A glutamate on one of the target's helices sat in the middle of the site, surrounded by polar side chains from the starting nanobody. The target was tRNA-specific adenosine deaminase, an enzyme that converts adenosine to inosine in tRNA. All structures here were predicted, and the binding outcomes were computed from them rather than measured.

Target sequence: MSIQQSNSDQKNIDSFYMLRCLELAQKAFQQQEVPVGAIVVDHSNNSIIAEAYNLRETHNNATAHAELIAISNACQNLARWRLTGCTLYVTLEPCFMCAGAIILARLPRVVFATFDPKAGAVGSLTNLLSDSRLNHTCEVTTGIFAEESSLLLKSFFKLRRNK

Starting nanobody: QVQLVESGGGLVQAGGSLRLSCAASGFTISNSNMYWYRQAPGKEREWVAAIFWIIGLIRYADSVKGRFTISRDNAKNTVYLQMNSLKPEDTAVYYCNVSDFASPDYIPHYWGQGTQVTVSA

Predicted structure:
């Protein structure tokens, strides 16, 4: 039987992977990074092929976002730049840079937990992943563990304001 | 040696209750995320409940909200799942899972062997 992705089954699969992203976000929190975690999953074998969390402060690198690191590592691990057959999971709505990386990597699907009203490019400020003028569009699912991701982010920024 | 041992499963009639326990040894659960998963025959393993240690949040899958309660006892190094108003659809092997944030590199997950819960109509 080839049916492995019903609405109910897909939500369970997405929840499993998003919990891993939340753990990566919590690790970022521990290292005083903005708590964002991301993974790339290859659906040909249902395995995680890259995991990352935000490392901007640690690496002194403005582009060291969880999504970008995960995409870069996934391309290296698959030895190709097209991530067809893969899904990116991330705890926060991708910014303009990461939405661009998703497009360039030809990712067919992105799942994110919570919106980023200030910087998000996948539904907040704009939606680069559904713009038909671009040569790639991407299926987007959101909301799984949104409250948990949002609370982790709010907790992080509250602590930094008190310093 | 890290070990998680689940207990408290069994056969129960619909509407009944069970309390699952997950005793941890070889590490301390106070700085860990704690999860319960379940796997029904022929289905994918699914998440049931979580404790997120950094923010102290407790969360449940929609299918069990209001019926199940996750808790912990740090002195006994044990995680619990109180299951009330059980339905036949809750029949599954229940797994304890703990993620240890003490590792400097990655977040290792530890799994128990599982305990069977069977809910008869």
């Amino acid at each position: 039987m080839s049916i492995q992705q019903s609405n109910s089954d897909q939500k369970n699969i997405d929840s499993f992977y998003m919990l891993r992203c939340l753990e990566l976000a919590q690790k970022a929190f521990q290292q005083q990074e903005v708590p964002v975690g991301a993974i790339v999953v290859d659906h040909s074998n249902n395995s995680i092929i890259a995991e990352a969390y935000n490392l901007r402060e640690t690496h002194n690198n403005a582009t060291a976002h969880a999504e970008l690191i995960a995409i870069s590592n996934a391309c290296q691990n698959l030895a190709r730049w097209r991530l067809t057959g893969c899904t990116l999971y991330v705890t926060l709505e991708p910014c303009f840079m990461c939405a661009g990386a998703i497009i360039l990597a030809r990712l067919p699907r992105v799942v994110f937990a919570t919106f980023d009203p200030k910087a998000g490019a996948v539904g907040s400020l704009t939606n680069l992943l559904s713009d038909s003028r671009l040569n790639h569009t991407c299926e987007v699912t959101t909301g799984i563990f949104a409250e948990e991701s949002s609370l982790l982010l709010k907790s992080f920024f509250k602590l930094r304001r008190n310093k | 040696q890290v070990q998680l041992v689940e207990s408290g499963g069994g056969l129960v009639q619909a509407g009944g209750s069970l309390r699952l326990s997950c005793a941890a040894s070889g590490f301390t659960i106070s700085n860990s995320n704690m999860y319960w998963y379940r796997q029904a025959p022929g289905k994918e393993r699914e998440w049931v409940a979580a404790i997120f240690w950094i923010i102290g949040l407790i969360r449940y899958a929609d299918s069990v909200k209001g019926r199940f309660t996750i808790s912990r006892d740090n002195a006994k190094n044990t995680v619990y799942l109180q299951m009330n108003s059980l339905k036949p659809e809750d029949t599954a092997v229940y797994y304890c899972n703990v993620s240890d944030f003490a590792s400097p590199d990655y977040i290792p997950h530890y799994w128990g062997q599982g305990t069977q819960v069977t809910v008869s109509a």

Numbering runs sequentially along each chain and follows no antibody scheme. The glutamate was E23, on a helical face that included L19, Q26, K27 and Q30. A second target helix contributed E148, L151 and L152. Each mutant was made from the reference, meaning the best design up to that point, and compared with it. All substitutions were in the nanobody.

## Mutant 1: Y35L+I107V

For the Y35L+I107V variant, the predicted affinity declined. In the reference, Y35 of CDR1 lay against the target's L19 and E23 and hydrogen-bonded to E23. I107 of CDR3 rested on the target's E23 and K27, and its backbone bonded to R20. Leucine has no hydroxyl and valine is shorter than isoleucine, so either could have cost contact. The mutant could not be placed reliably on the target, leaving its new contacts unknown, and it was dropped.

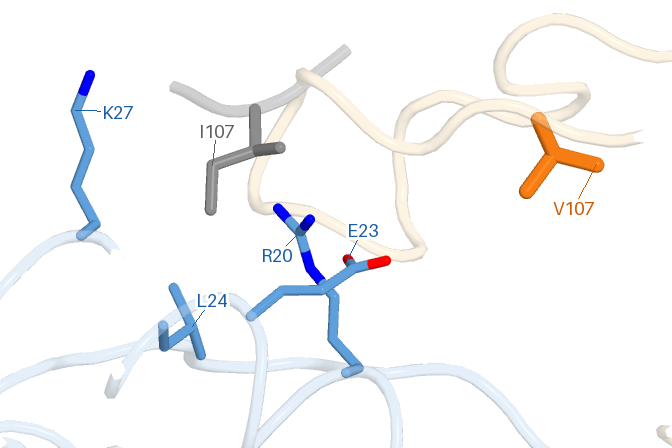
I107V, laid onto the earlier design's pose, with the old side chain in gray, the new one in orange and target residues R20, E23, L24 and K27 in blue. These views use one predicted model apiece and draw its polar contacts as dashes; the discussion ignores those that don't recur across predictions.

## Mutant 2: N33I

The predicted consequence of N33I was weakened binding. N33 in CDR1 had made a hydrogen bond to the target's Q26, which an isoleucine side chain cannot do. No dependable model of the complex emerged, but the result suggested that this position needed a polar partner for the glutamine. N33 stayed.

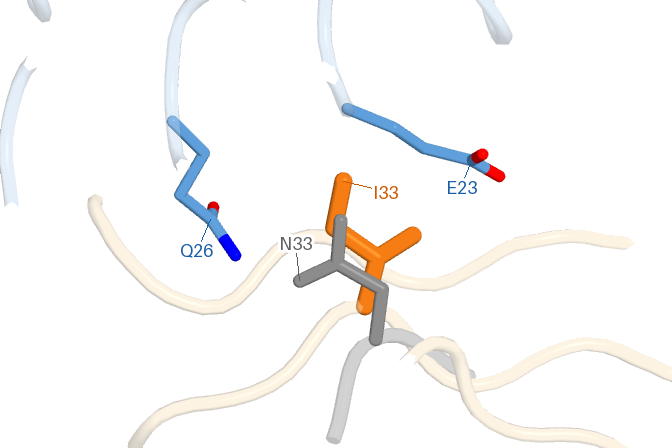
N33I beside target residues E23 and Q26.

## Mutant 3: F52Y+H109S

With F52Y+H109S, modelled affinity was diminished versus the reference. F52 of CDR2 had nestled against the target's L19, L22 and E148, a largely greasy spot where an added hydroxyl might be hard to accommodate. H109 of CDR3 had touched and hydrogen-bonded to the target's E23, which serine may be too short to reach. The binding mode became uncertain, the two effects could not be separated, and neither substitution was kept.

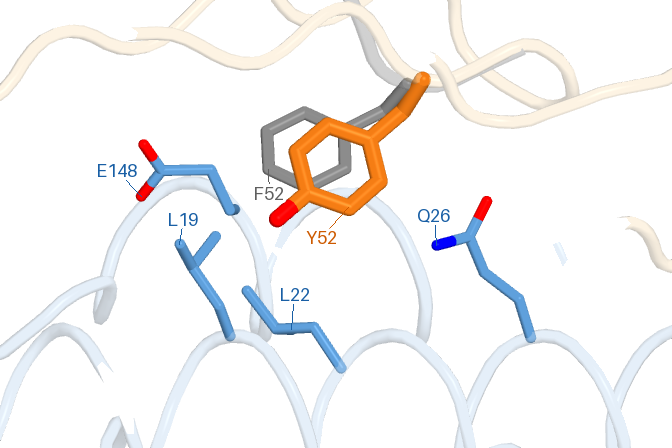
F52Y among target residues L19, L22, Q26 and E148.

## Mutant 4: I58T+H109D

As for I58T+H109D, predicted binding suffered. I58 in CDR2 had no lasting contact with the target, whereas H109D replaced a hydrogen-bond partner of the target's E23 with another negative charge. Repulsion was a plausible cause, although the mutant gave no trustworthy pose in which to check it. The pair was discarded.

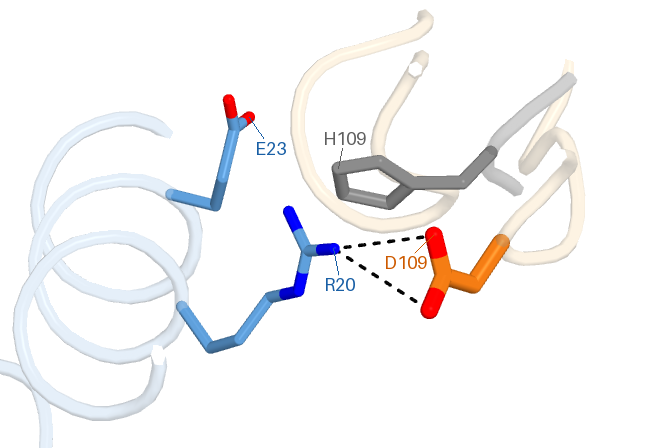
H109D near target residues R20 and E23.

## Mutant 5: F101L+P104N

The affinity expected from F101L+P104N roughly equalled that of the reference. In CDR3, F101 had spanned the target's E23, Q26 and Q30, while the smaller leucine held only Q26. N104 grazed the target's K27, as proline had. Elsewhere, the nanobody's I54 gained contact with Q30 and its framework residue E46 lost a hydrogen bond to N12. The full reach of the phenyl ring appeared dispensable in this setting, but with no gain the reference stood.

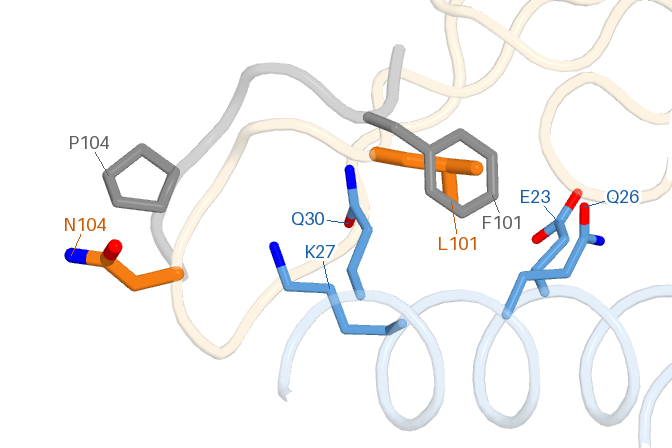
F101L+P104N with target residues E23, Q26, K27 and Q30.

## Mutant 6: Y35K+I55G

The model indicated that Y35K+I55G weakened the interface. Lysine could in principle pair with the target's E23, but it lacks the flat ring that Y35 had laid over L19. In CDR2, glycine removed the side chain with which I55 had touched the target's L152. Either loss of nonpolar surface might explain the outcome, though the complex was too uncertain to tell. Both were left behind.

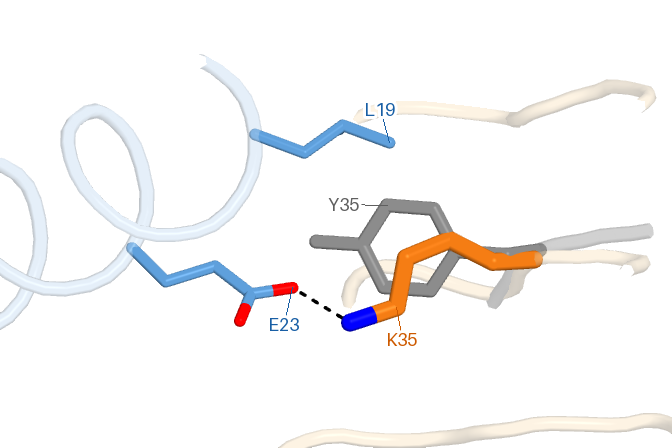
Y35K next to target residues L19 and E23.

## Mutant 7: S30I+H109N

For the S30I+H109N variant, computed affinity fell, and no pose could be trusted. S30 in CDR1 had made no steady contact with the target. Asparagine can donate a hydrogen bond, but may not match the reach and shape of H109 against the target's E23. Serine, aspartate and asparagine at 109 had now each appeared in a poorer mutant, which pointed to the histidine, although each came with a second substitution. The reference was unchanged.

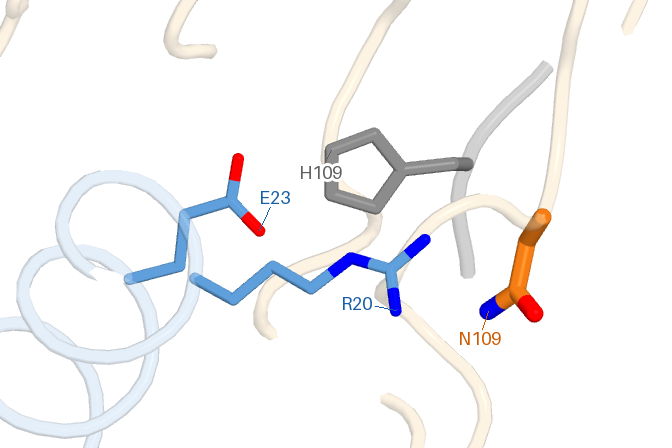
H109N near target residues R20 and E23.

## Mutant 8: I55E+I107L

I55E+I107L resulted in weaker predicted binding. Glutamate put a charge where I55 had met the target's L152, not far from the acidic E148. Leucine kept position 107 hydrophobic but moved the branch point of a side chain that had fitted against the target's E23 and K27. Both were possible causes, and without a well-defined complex neither could be singled out. The mutant was set aside.

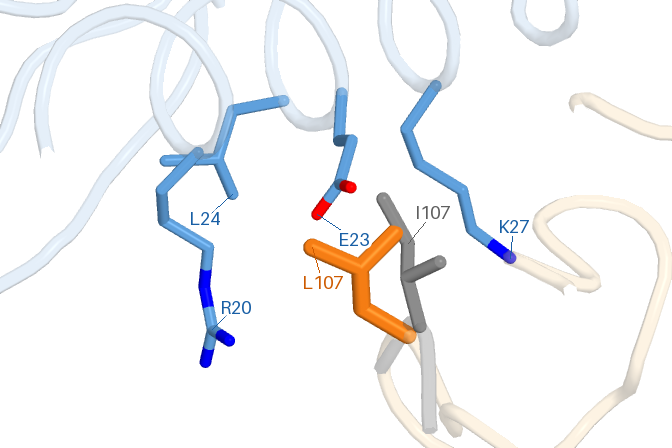
I107L with target residues R20, E23, L24 and K27.

## Mutant 9: Y35R

Y35R left the predicted affinity below that of the reference, and the nanobody's placement was unresolved. This single substitution showed that an opposite charge for the target's E23 was not enough to replace tyrosine. Together with the leucine and lysine mutants, it suggested that the position needed both a ring against the target's L19 and a hydroxyl for E23. Y35 was retained.

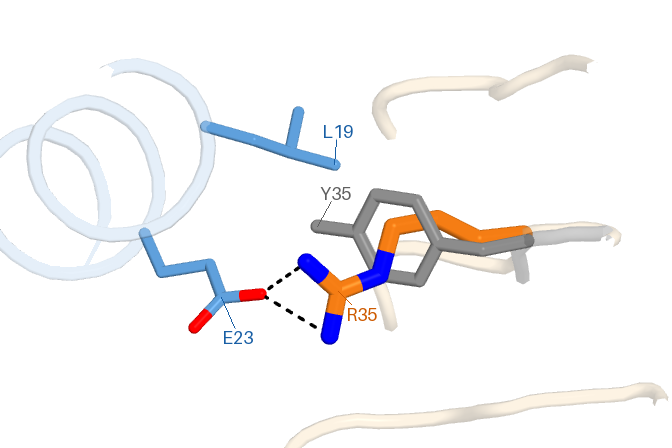
Y35R next to target residues L19 and E23.

## Mutant 10: I107N

In the case of I107N, modelled binding suffered. Asparagine could in principle keep the backbone bond to the target's R20, but it offers little nonpolar surface to the carbon stems of E23 and K27. That explanation remained an inference, since the mutant had no reliable pose. Valine and leucine had also appeared in poorer mutants, so isoleucine's shape may have mattered too, and it stayed.

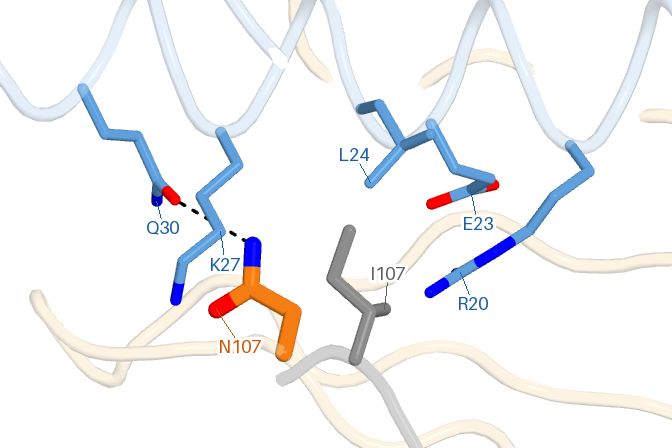
I107N among target residues R20, E23, L24, K27 and Q30.

## Mutant 11: P104R

The predicted affinity conferred by P104R exceeded that of the reference. Proline had only brushed the target's K27, and arginine lightly touched both K27 and Q31. The nanobody's E46 lost its hydrogen bond to N12, and H109 lost its close fit against E23 while keeping the hydrogen bond. A long polar side chain may suit this glutamine-rich edge, but such faint contacts did not clearly explain the gain. This mutant became the reference.

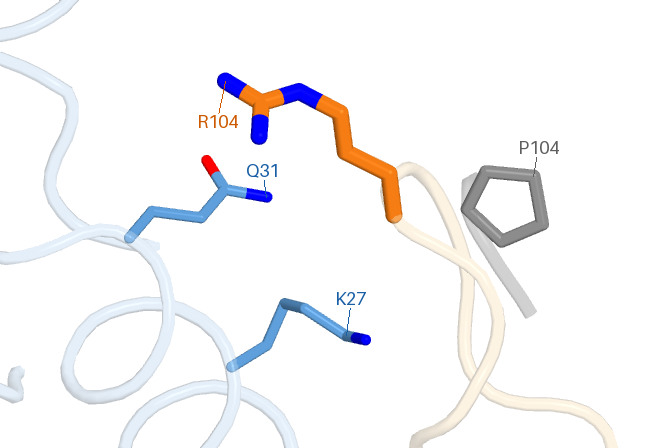
P104R beside target residues K27 and Q31.

## Mutant 12: S99A+S103H

According to the model, S99A+S103H strengthened the interface. In CDR3, S99 had hydrogen-bonded to the target's E23, and alanine simply rested against it. H103 kept the backbone bond that serine had made to the target's K27. With Y35 and H109 also serving the glutamate, the serine's hydrogen bond was apparently expendable. Neither substitution could be credited alone, and both were carried forward.

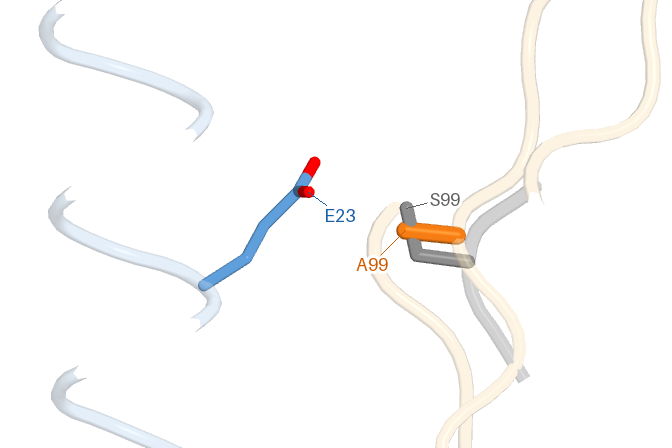
S99A against target residue E23.

## Mutant 13: L57T

For the L57T variant, the predicted affinity improved greatly. L57 in CDR2 had pressed against the target's E148 and L151, whereas threonine only skimmed them. Meanwhile the nanobody's I54 gained contact with L152, and I107 lost contact with L24. A smaller, more polar residue may have suited the neighbouring glutamate and let CDR2 settle better against the second helix. T57 joined the reference.

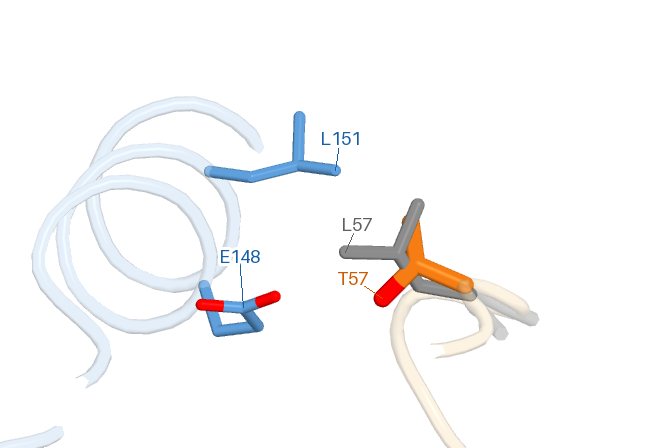
L57T with target residues E148 and L151.

## Mutant 14: I54K+I55L

The computed consequence of I54K+I55L was weakened binding. I54 had bridged the two target helices through Q26, F29 and L152, and lysine retained only F29. L55 kept the target's L151 and L152 but exchanged E148 for S155. The nanobody gained a W53 backbone bond to Q26 and T57 contact with L151, while R59 lost F145 and F101 lost Q30. Losing the hydrophobic bridge was a likely cause, though not an isolated one, and both isoleucines stayed.

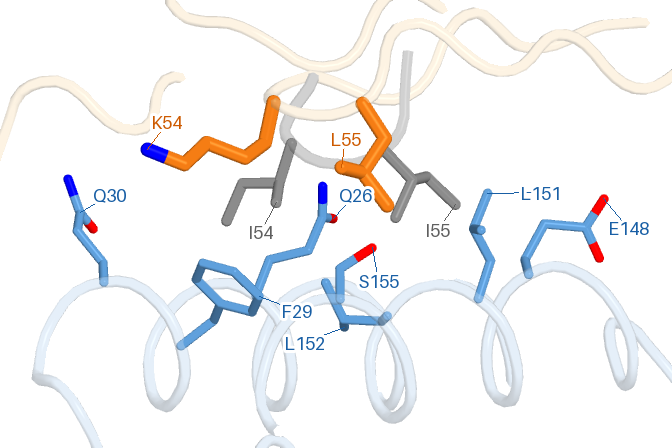
I54K+I55L with target residues Q26, F29, Q30, E148, L151, L152 and S155.

## Mutant 15: H103N+P108S

With H103N+P108S, predicted affinity improved over the reference. N103 preserved the backbone bond to the target's K27, and position 108 made no persistent target contact as either proline or serine. Nearby, the nanobody's Y106 gained a backbone bond to K27 and I107 recovered L24, although F101 lost Q30. The pair may have acted indirectly by adjusting the shape of CDR3, and both were kept.

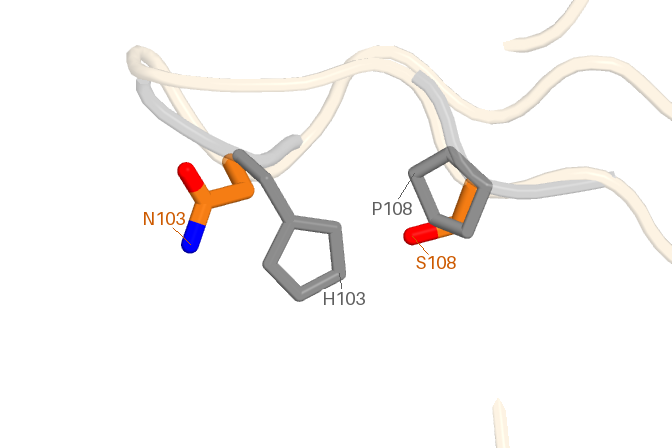
H103N+P108S, with no target residue close enough to be drawn.

## Mutant 16: M34L+I58T

As for M34L+I58T, modelled binding improved. Neither position 34 in CDR1 nor 58 in CDR2 engaged the target steadily before or after, so the contacts did not explain the gain. I58T had earlier appeared in a poorer mutant, which fitted the idea that H109D was the problem there. This mutant became the reference.

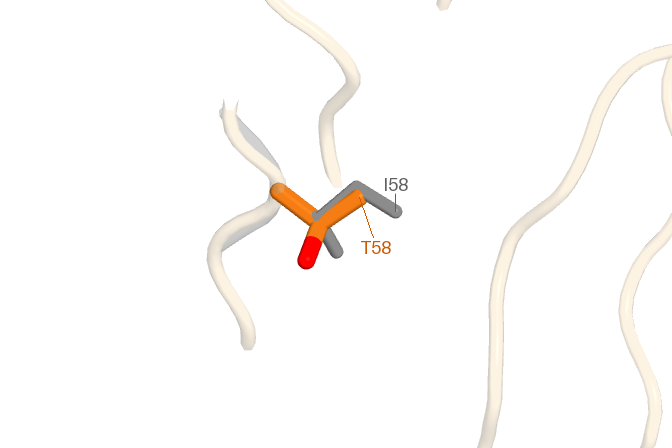
I58T, with no target residue near enough to be shown.

## Mutant 17: N33D+R104P

The predicted affinity conferred by N33D+R104P was about equal to that of the reference. D33 kept the hydrogen bond to the target's Q26, though it brought a like charge close to E23. R104 had by now formed backbone bonds to the target's K27 and Q31, lain against Q30 and bonded to that residue's backbone. Proline kept the K27 and Q31 bonds but lost Q30. New backbone bonds from the nanobody's W53 and I54 to Q26 may have compensated. The reference stood.

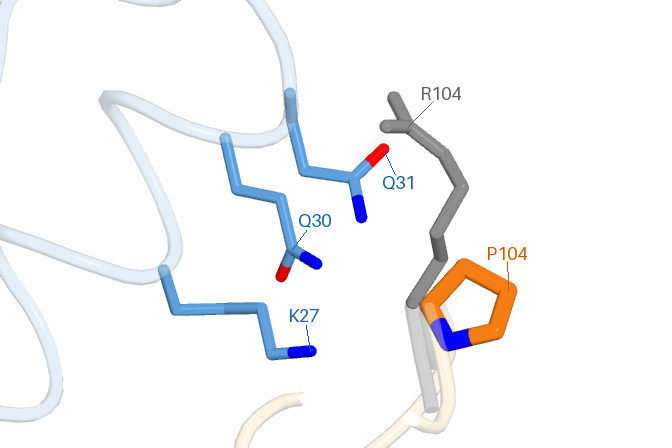
R104P with target residues K27, Q30 and Q31.

## Mutant 18: A99Y+R104N

The model indicated that A99Y+R104N severely weakened the interface. Y99 still touched the target's E23, but N104 gave up arginine's interactions with K27, Q30 and Q31 for a glancing contact with K27. The nanobody's W53 also lost Q30, and Y106 lost its backbone bond to K27. Asparagine and proline at 104 had both been tolerated in other mutants, so the bulky tyrosine may have displaced CDR3, although it was never tested alone. Neither substitution was kept.

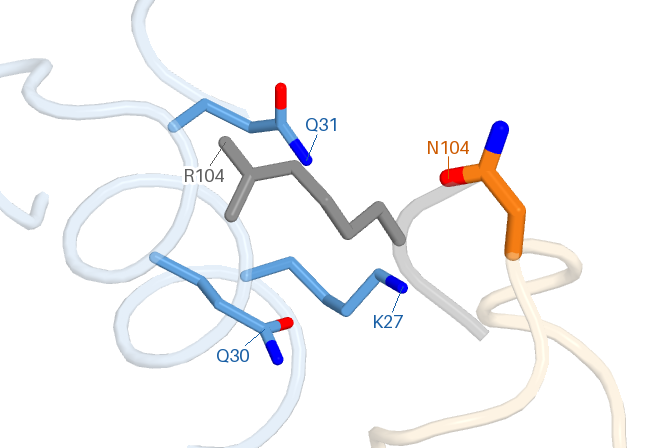
R104N with target residues K27, Q30 and Q31.

## The final design and the target's preferences

The best design overall was mutant 16, which carried M34L+L57T+I58T+S99A+H103N+P104R+P108S. Its predicted binding was far better than that of the starting nanobody, and its interface was modelled with confidence.

Final nanobody: QVQLVESGGGLVQAGGSLRLSCAASGFTISNSNLYWYRQAPGKEREWVAAIFWIIGTTRYADSVKGRFTISRDNAKNTVYLQMNSLKPEDTAVYYCNVADFANRDYISHYWGQGTQVTVSA

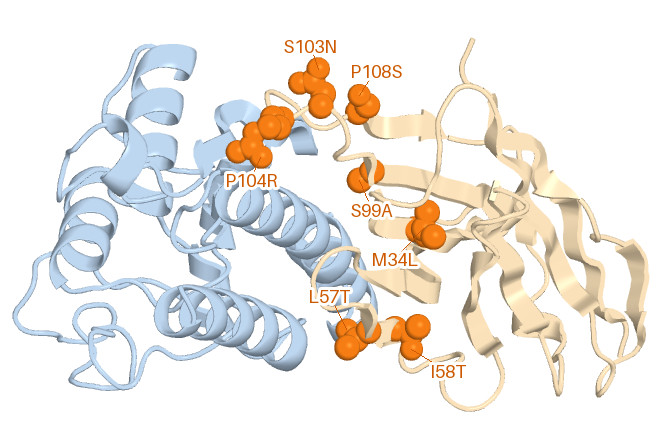
The final complex, with the target in pale blue, the nanobody in pale orange and the side chains that differ from the start as orange spheres.

Around the target's E23, the predictions favored tyrosine at nanobody position 35 and histidine at 109 as hydrogen-bond partners, isoleucine at 107 and a small residue at 99. Position 33 needed a polar side chain for the target's Q26. Hydrophobic F52, I54 and I55 covered the target's L19, L22, F29, L151 and L152, while position 57 did much better with threonine than with leucine.

At the rim, the target's K27, Q30 and Q31 were held largely through the CDR3 backbone, with arginine helpful but apparently not essential at 104. The nanobody's R59 and D62 formed salt bridges with the target's E148 and K11, and Y37 and W47 lay against F16, L19 and F145, though none of these was varied.

The clearest things to avoid, by these predictions, were arginine at 35, isoleucine at 33 and asparagine at 107. Paired substitutions also argued, less firmly, against replacing H109, placing charges at 54 or 55, and crowding E23 with a large residue at 99.